Interviewer: We are looking at a small three-helix protein set against calmodulin-like protein 3, a relative of the calcium sensor calmodulin. What are the two chains?

Designer: The target comes first, then the starting design.

Target sequence: MADTLTEEQVAEFQEAFSLFDKDGDGSITTKELGTVMRSLGQNPTESELQDMINEVDADGNGNIDFPEFLAMMAKKMKEADSDDEIREAFKVFDKDGNGFISAAELRHVMTNLGEKLTDEEVDEMIREADIDGDGQINYEEFVTMMAGGGPGGK

Starting binder sequence: SLELALLFAILYYRIAMRRLRRVEREIDREEERGADPEEIRRKYARLRWHKLYYSVIAVRFLMDLLREIGATRREMRRMRRRLIRAMERIR

Here is the predicted structure of the unmutated complex.
Amino acid sequence: MADTLTEEQVAEFQEAFSLFDKDGDGSITTKELGTVMRSLGQNPTESELQDMINEVDADGNGNIDFPEFLAMMAKKMKEADSDDEIREAFKVFDKDGNGFISAAELRHVMTNLGEKLTDEEVDEMIREADIDGDGQINYEEFVTMMAGGGPGGK
Amino acid sequence: SLELALLFAILYYRIAMRRLRRVEREIDREEERGADPEEIRRKYARLRWHKLYYSVIAVRFLMDLLREIGATRREMRRMRRRLIRAMERIR
């Protein structure tokens, strides 16, 4: 069930999966998976790689089933676009639960996530989200805007 | 497994960032063509909000997967740190 993805998203997932499946036979070996994991900065053991393959092997034949992989990713991407998920994510920003996000709270979350923006860039983010100019972010309106725009949307 | 959950979260973030980089290049081209500087500034600010949002979502995705497989709190913290480092490389 991949009909909730755009054609571009399907192509991106297919390209990623094809790098794993260099033989084109629909199977992914521990060697291929290991190569991809290392390119992502990870260093799994052979046993861990085998466990990964066994977990996604729907047929018991040592293959990762691309339709199931695509369905799982499509489901997660659809959930990420939901209003509920956007609101849950931004509750991390609003530590005191008052419905507003301060600049200090925004900077704290950025630090926790390894985002490295200048003070000027952060100030610009706040100005764009701060509809009434009070220096705090009404995240409810921002959450609505984020849900309507989608990934990469203006 | 812990490693599979990490792989899925990393791939999710990578795909999201690839999309946002295309948007960034479009804004860069508009700026080169002399678009209104205030409009350009607003577009970059919105792009930064989306980049931050997808970092948050990737972490939440990982945490949800780890909870489903019964990961301990210590395992979850370790895997979170690994995801953040991977996201820093992708940015």

Interviewer: How does the starting design sit?

Designer: Its first helix lies along a greasy stretch of the target, where the binder's L7, L11 and I15 meet residues such as M37, M52, F69 and F13. The second helix sends W49 into a pocket formed by the target's L106, M125, A129, I137 and F142, while the binder's R46, R48 and R60 pair with acidic target residues around it. The third helix adds contacts at the edge, near the target's Q42, L113 and G114. All of this, the poses and the shifts in binding alike, is predicted rather than measured, and whether any version truly binds is unknown.

Interviewer: Round one makes two changes, R18A in the first helix and I69R in the second. What were those residues doing?

Designer: Very little. R18 only brushes the target's E12 and E15, and I69 has no steady contact. With both changes the design is more likely to bind, by the model, so it becomes the template. A18 touches nothing steadily, but R69 forms a salt bridge with the target's E55. That new pairing of opposite charges may help, though the two changes came together and can't be separated.

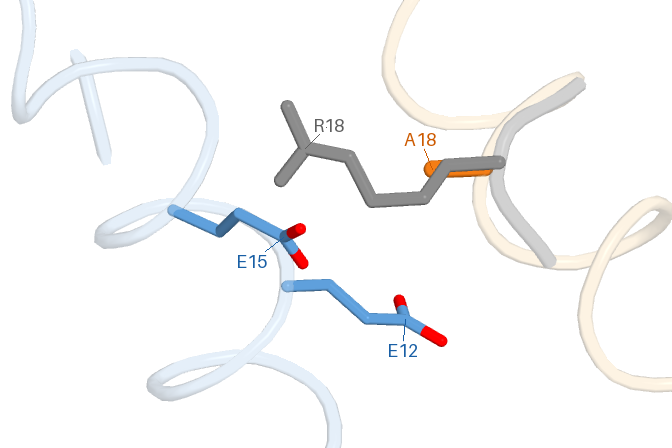
R18A near the target's E12 and E15, with the old side chain in gray, the new one in orange and the target's residues in blue. Each close-up shows one of several predicted models, with close polar atoms joined by dashes; only those that persist from model to model count as bonds in the text.

Interviewer: Round two changes three residues of the second helix: E39A, R46S and R48K.

Designer: E39 touches nothing steadily. R46 pairs with the target's E128 and rests on M145, and R48 pairs with E121 and E124. The changed design is far less likely to bind, by the model, and the template stays. The binder also settles in a different pose, with K48 now pairing with the target's E48 and S46 bonding to E55 and K76. A likely reason is that serine, having no charge, can't replace R46's salt bridge, but three changes share the blame.

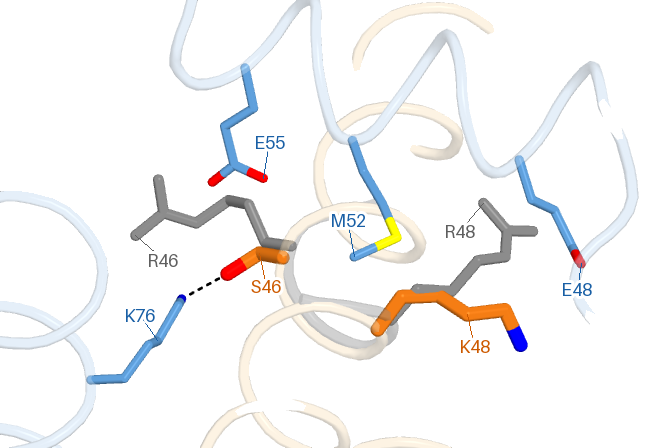
R46S and R48K near the target's E48, M52, E55 and K76, with the old binder laid onto the new pose.

Interviewer: Round three has F8M and Y12F, both in the first helix.

Designer: F8 sits against the target's F69 and M72, and Y12 against M73, K76 and M77. Together the changes make the design more likely to bind, by the model, and it is the new template. M8 keeps F69 but loses M72, while F12 holds K76 and M77 and adds A80. Losing tyrosine's polar hydroxyl may suit this greasy spot, though neither change is tested alone.

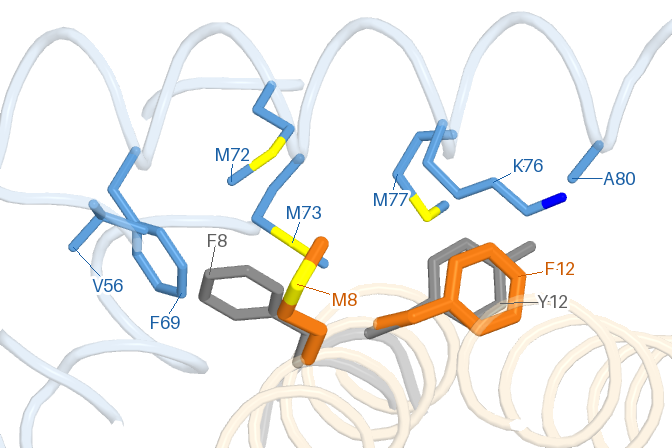
F8M and Y12F near target residues including F69, M72, M73, K76, M77 and A80.

Interviewer: Round four takes that new M8 to leucine, M8L, and reverses a charge with R14E.

Designer: M8 rests on the target's F69. R14 hydrogen-bonds to the backbone of E15 and A16 and lies against A16 and L19. The result is about as likely to bind, by the model, so the template stands. L8 keeps F69, and E14 merely grazes A16 and L40. Perhaps R14's contacts carry little weight, since losing them costs nothing visible.

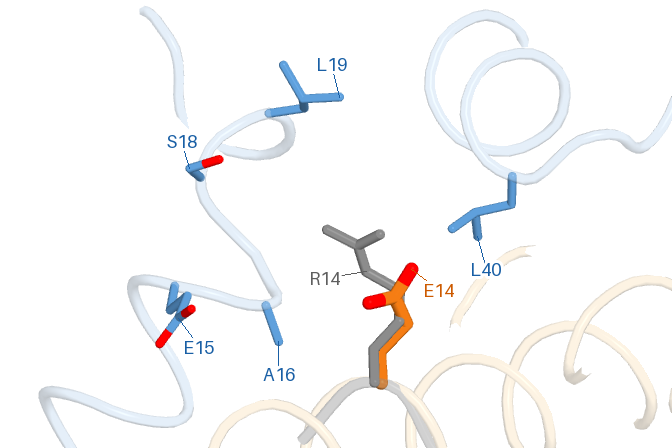
R14E near the target's E15, A16, S18, L19 and L40.

Interviewer: Round five puts a charge on the first helix with F12K and enlarges a third-helix residue with I84F.

Designer: F12 covers the target's K76, M77 and A80, and I84 rests on L113. This pair is far less likely to bind, by the model, and is not carried forward. K12 keeps only M77, while F84 still meets L113. Lysine probably suits the spot poorly because it puts a positive charge near the target's own K76 and gives up greasy contact, but I84F may contribute too.

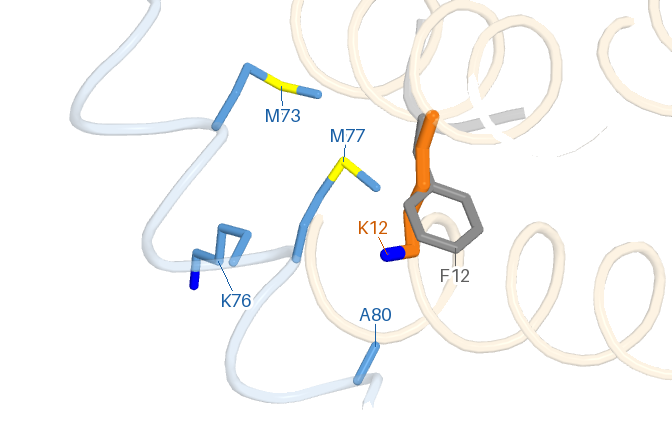
F12K near the target's M73, K76, M77 and A80.

Interviewer: Round six is three gentle swaps: I15L, R22K and I57V.

Designer: I15 nestles among the target's F13, A16, F17, M73 and M77. R22 pairs with E12 and lies on E8, and I57 touches E85. Binding is predicted to be about as likely as before, so the template remains. L15 trades A16 and F17 for Q9 and E12, K22 pairs with E8 instead, and V57 keeps E85. Each swap preserves the character of the side chain, which may be why little moves.

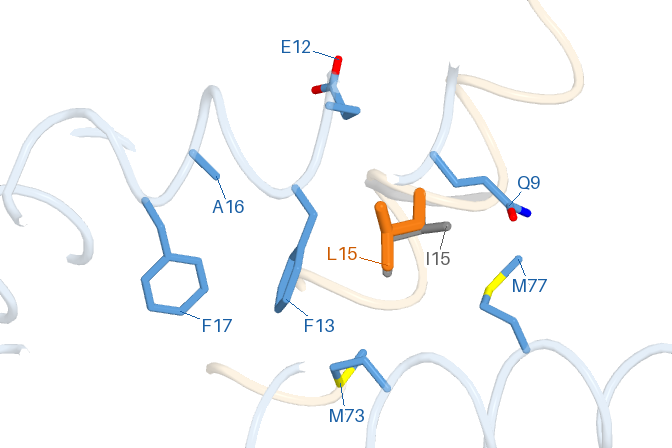
I15L near target residues including Q9, E12, F13, F17, M73 and M77.

Interviewer: In round seven I15L returns, alongside E3W and F61W.

Designer: E3 lies on the target's M52 and beside E48, whose negative charge matches its own. I15 has the greasy contacts just described, and F61 rests on K76. The model again sees a design about as likely to bind, and the template is kept. W3 spreads over M37, Q42, P44, E48 and M52 and hydrogen-bonds to E48; L15 gives up only F17 while meeting E12; W61 adds M73. The larger surface brings no visible gain, and the contacts don't say why.

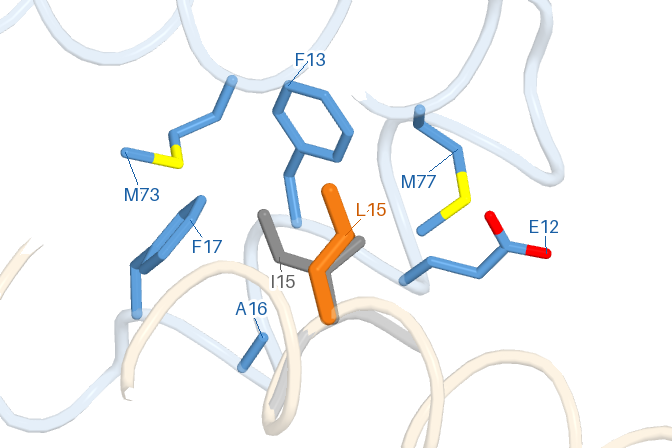
I15L near the target's E12, F13, A16, F17, M73 and M77.

Interviewer: Round eight brings a bulky ring to the first helix, L11W, and removes one from the second, Y54M.

Designer: L11 packs among the target's F17, F20 and F69, and Y54 hydrogen-bonds to D81. With both changed, the design is less likely to bind, by the model, so the template holds. W11 reaches A16, F17 and F69 but loses F20, and M54 only grazes A80. Tryptophan may be too large for L11's place, and methionine can't make the lost hydrogen bond; either could matter.

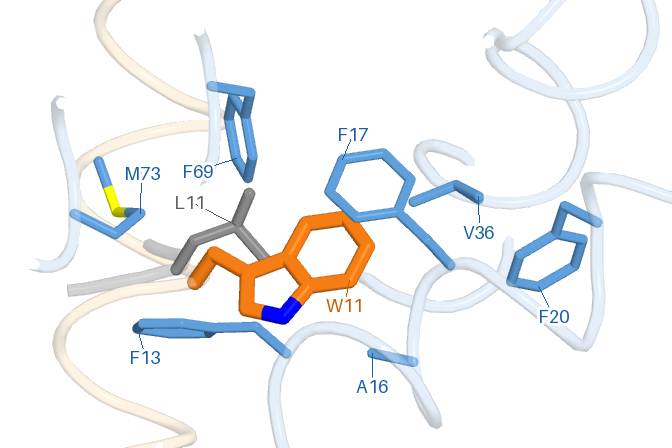
L11W near target residues including A16, F17, F20, V36 and F69.

Interviewer: Round nine touches that central tryptophan with W49E, together with R19H and R46K.

Designer: W49 fills the pocket lined by the target's F93, L106, M125, A129, I137, F142 and M145. R19 pairs with E12 and D81, and R46 with E128. The outcome is far less likely to bind, by the model, and the template is unchanged. The pose shifts, E49 ends up against M146 and the backbone of A147, and K46 has no steady contact. A charged side chain is a poor match for so greasy a pocket, which is the likeliest reason, though the other two changes also lose salt bridges.

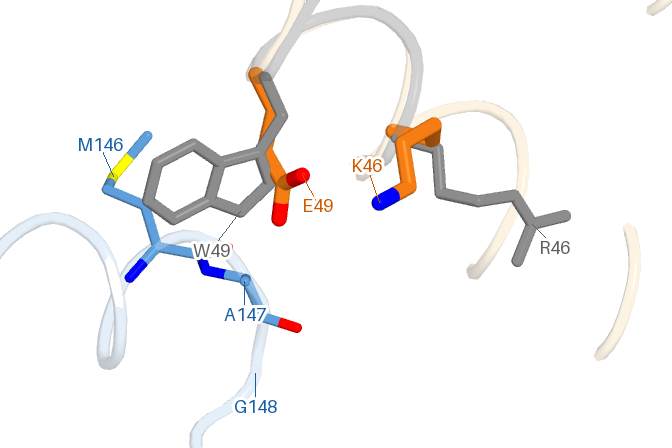
W49E and R46K near the target's M146, A147 and G148, with the old binder laid onto the new pose.

Interviewer: Round ten swaps a charge for grease, R22I, and adds F61M.

Designer: R22 pairs with the target's E12 and lies on E8, while F61 rests on K76. The changed design is about as likely to bind, by the model, and the template stays put. I22 just skims E8, A11 and E12, and M61 still covers K76. R22's salt bridge may therefore count for little.

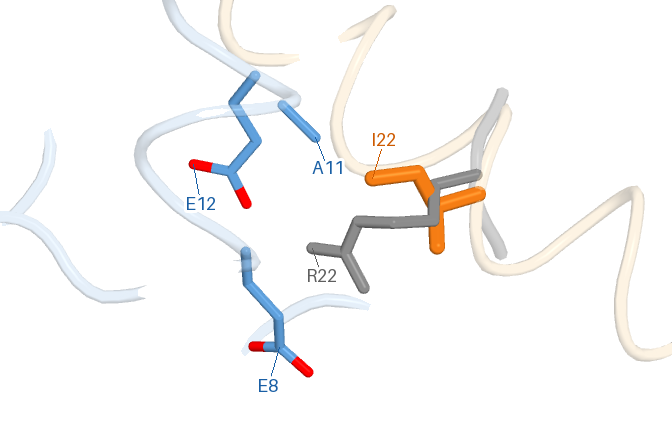
R22I near the target's E8, A11 and E12.

Interviewer: Round eleven places a proline in the first helix, I15P, along with E3L.

Designer: I15 still has its five greasy neighbors on the target, and E3 still lies by E48 and M52. This version is less likely to bind, by the model, so it is set aside. P15 keeps F13 and touches E12, but loses A16, F17, M73 and M77; L3 adds P44. The smaller greasy contact at 15 is the probable cause, though E3L isn't ruled out.

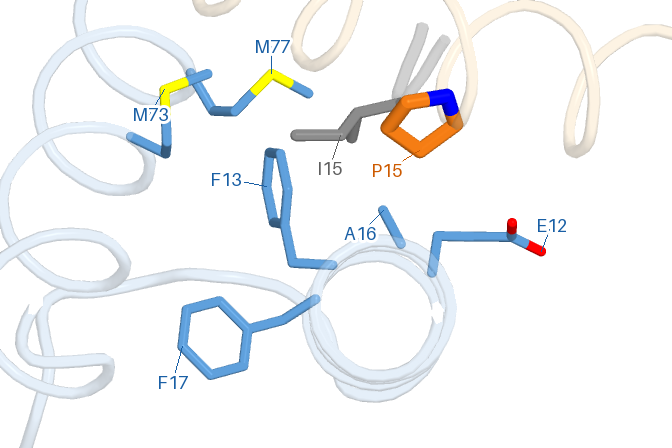
I15P near target residues including E12, F13, F17, M73 and M77.

Interviewer: Round twelve removes two positive charges, R14L and R42I.

Designer: R14 hydrogen-bonds to the backbone of the target's E15 and A16, and R42 pairs with E128. Without them the design is less likely to bind, by the model, and the template survives. L14 packs on A16, L19 and F20, while I42 hardly meets E128. Since R14E cost nothing visible in round four, the lost charge pairing at 42 is the stronger suspect, but that is only an inference.

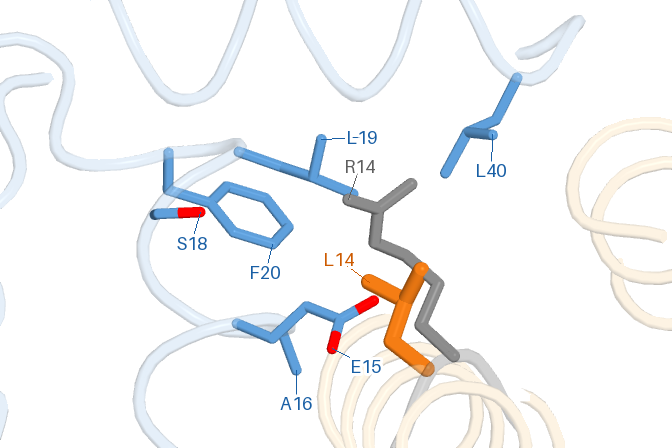
R14L near target residues including E15, A16, L19, F20 and L40.

Interviewer: Round thirteen has another proline, R19P, plus L52A and a second appearance of I57V.

Designer: R19 pairs with the target's E12 and D81. L52 packs on F93, M110 and E115, and I57 touches E85. The trio is more likely to bind, by the model, and becomes the template. P19 now rests on Q9, A52 keeps F93 and M110, and V57 keeps E85. Elsewhere, the binder's R14 picks up a salt bridge with E12, and W49 adds M146. These might offset what R19 gave up, but the contacts don't clearly explain the gain or show which change brings it.

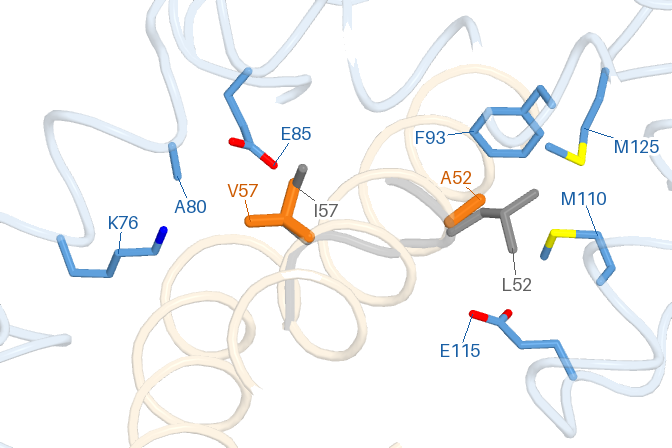
L52A and I57V near target residues including E85, F93, M110 and E115.

Interviewer: Round fourteen enlarges two neighbors in the second helix, A52V and Y53W.

Designer: A52 sits on the target's F93 and M110. Y53 hydrogen-bonds to the backbone of A80 and I86 and packs on I86, A89 and M146. The pair is far less likely to bind, by the model, so the template keeps both originals. V52 regains E115, and W53 covers more, adding E85 and F142, but its hydrogen bonds are gone. That loss may matter, yet the contacts alone don't account for so large a drop.

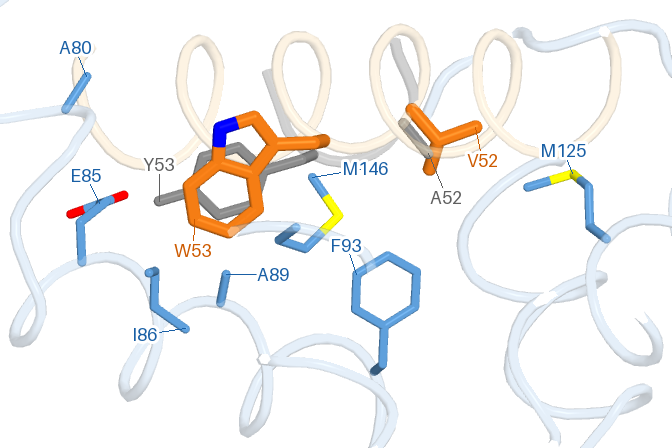
A52V and Y53W near target residues including A80, I86, A89, F93 and M146.

Interviewer: Round fifteen retries E3W, now with R14Q.

Designer: E3 is still beside the target's E48 and M52, and R14 now pairs with E12 and E15. The design is about as likely to bind, by the model, and the template doesn't change. W3 again covers M37, P44, E48 and M52, and Q14 hydrogen-bonds to E12. Glutamine stays polar, which may soften the loss of charge.

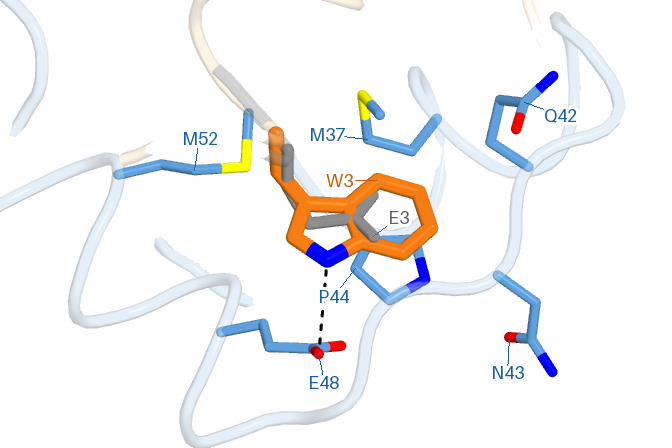
E3W near target residues including M37, Q42, P44, E48 and M52.

Interviewer: And round sixteen, with L7M, R22Q and R41Y?

Designer: L7 packs on the target's M37 and M52, R22 pairs with E8, and R41 barely reaches E124. Once more the model calls it about as likely to bind, and the template stands. M7 adds L33 and F69, Q22 only skims E8, and Y41 touches nothing steadily. Methionine is as greasy as the leucine it replaces, so a small effect there is unsurprising.

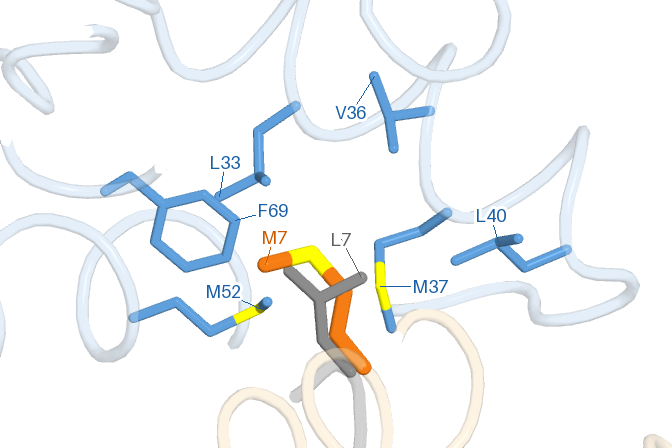
L7M near target residues including L33, M37, M52 and F69.

Interviewer: So which design ends up best?

Designer: The template from round thirteen. It carries R18A, I69R, F8M, Y12F, R19P, L52A and I57V, and it is far more likely to bind than the starting design, by the model.

Final binder sequence: SLELALLMAILFYRIAMAPLRRVEREIDREEERGADPEEIRRKYARLRWHKAYYSVVAVRFLMDLLRERGATRREMRRMRRRLIRAMERIR

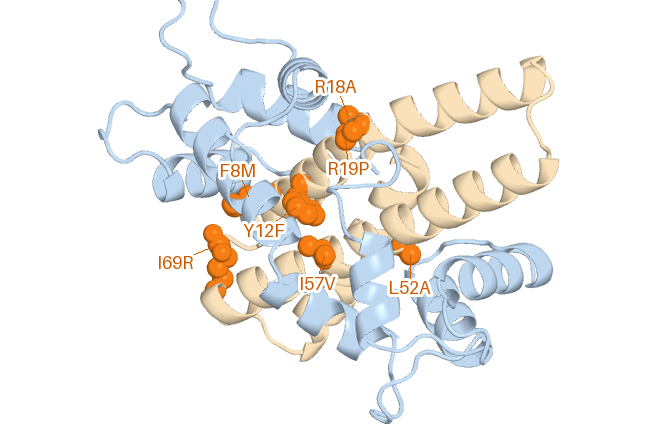
The whole final complex, with the target in pale blue, the binder in pale orange and the side chains that differ from the start as orange spheres.

Interviewer: What does this target want from a binder?

Designer: The predictions favor a large aromatic at 49, buried in the target's pocket around L106, M125 and F142; a charge there came with one of the heaviest losses. Position 12 favors a greasy ring over K76, M77 and A80, and not a lysine. At 11 and 15, midsized greasy side chains do well: leucine and isoleucine are interchangeable at 15, while tryptophan at 11 and proline at 15 each came with a loss.

Around the pocket, arginines at 42, 46 and 48 suit the acidic E121, E124 and E128, though each was changed only in company. R69, facing E55, arrived with a gain. Tyrosine at 53 and a small residue at 52 also look worth keeping, with the same caution.

Other places are forgiving. Position 22 accepts lysine, isoleucine or glutamine, 61 accepts tryptophan or methionine, and 3 accepts tryptophan. Position 14 tolerates glutamate or glutamine. So the predictions favor protecting the greasy core and the arginines by the acidic patch, avoiding charge in the core, and not counting on extra contacts alone to improve binding.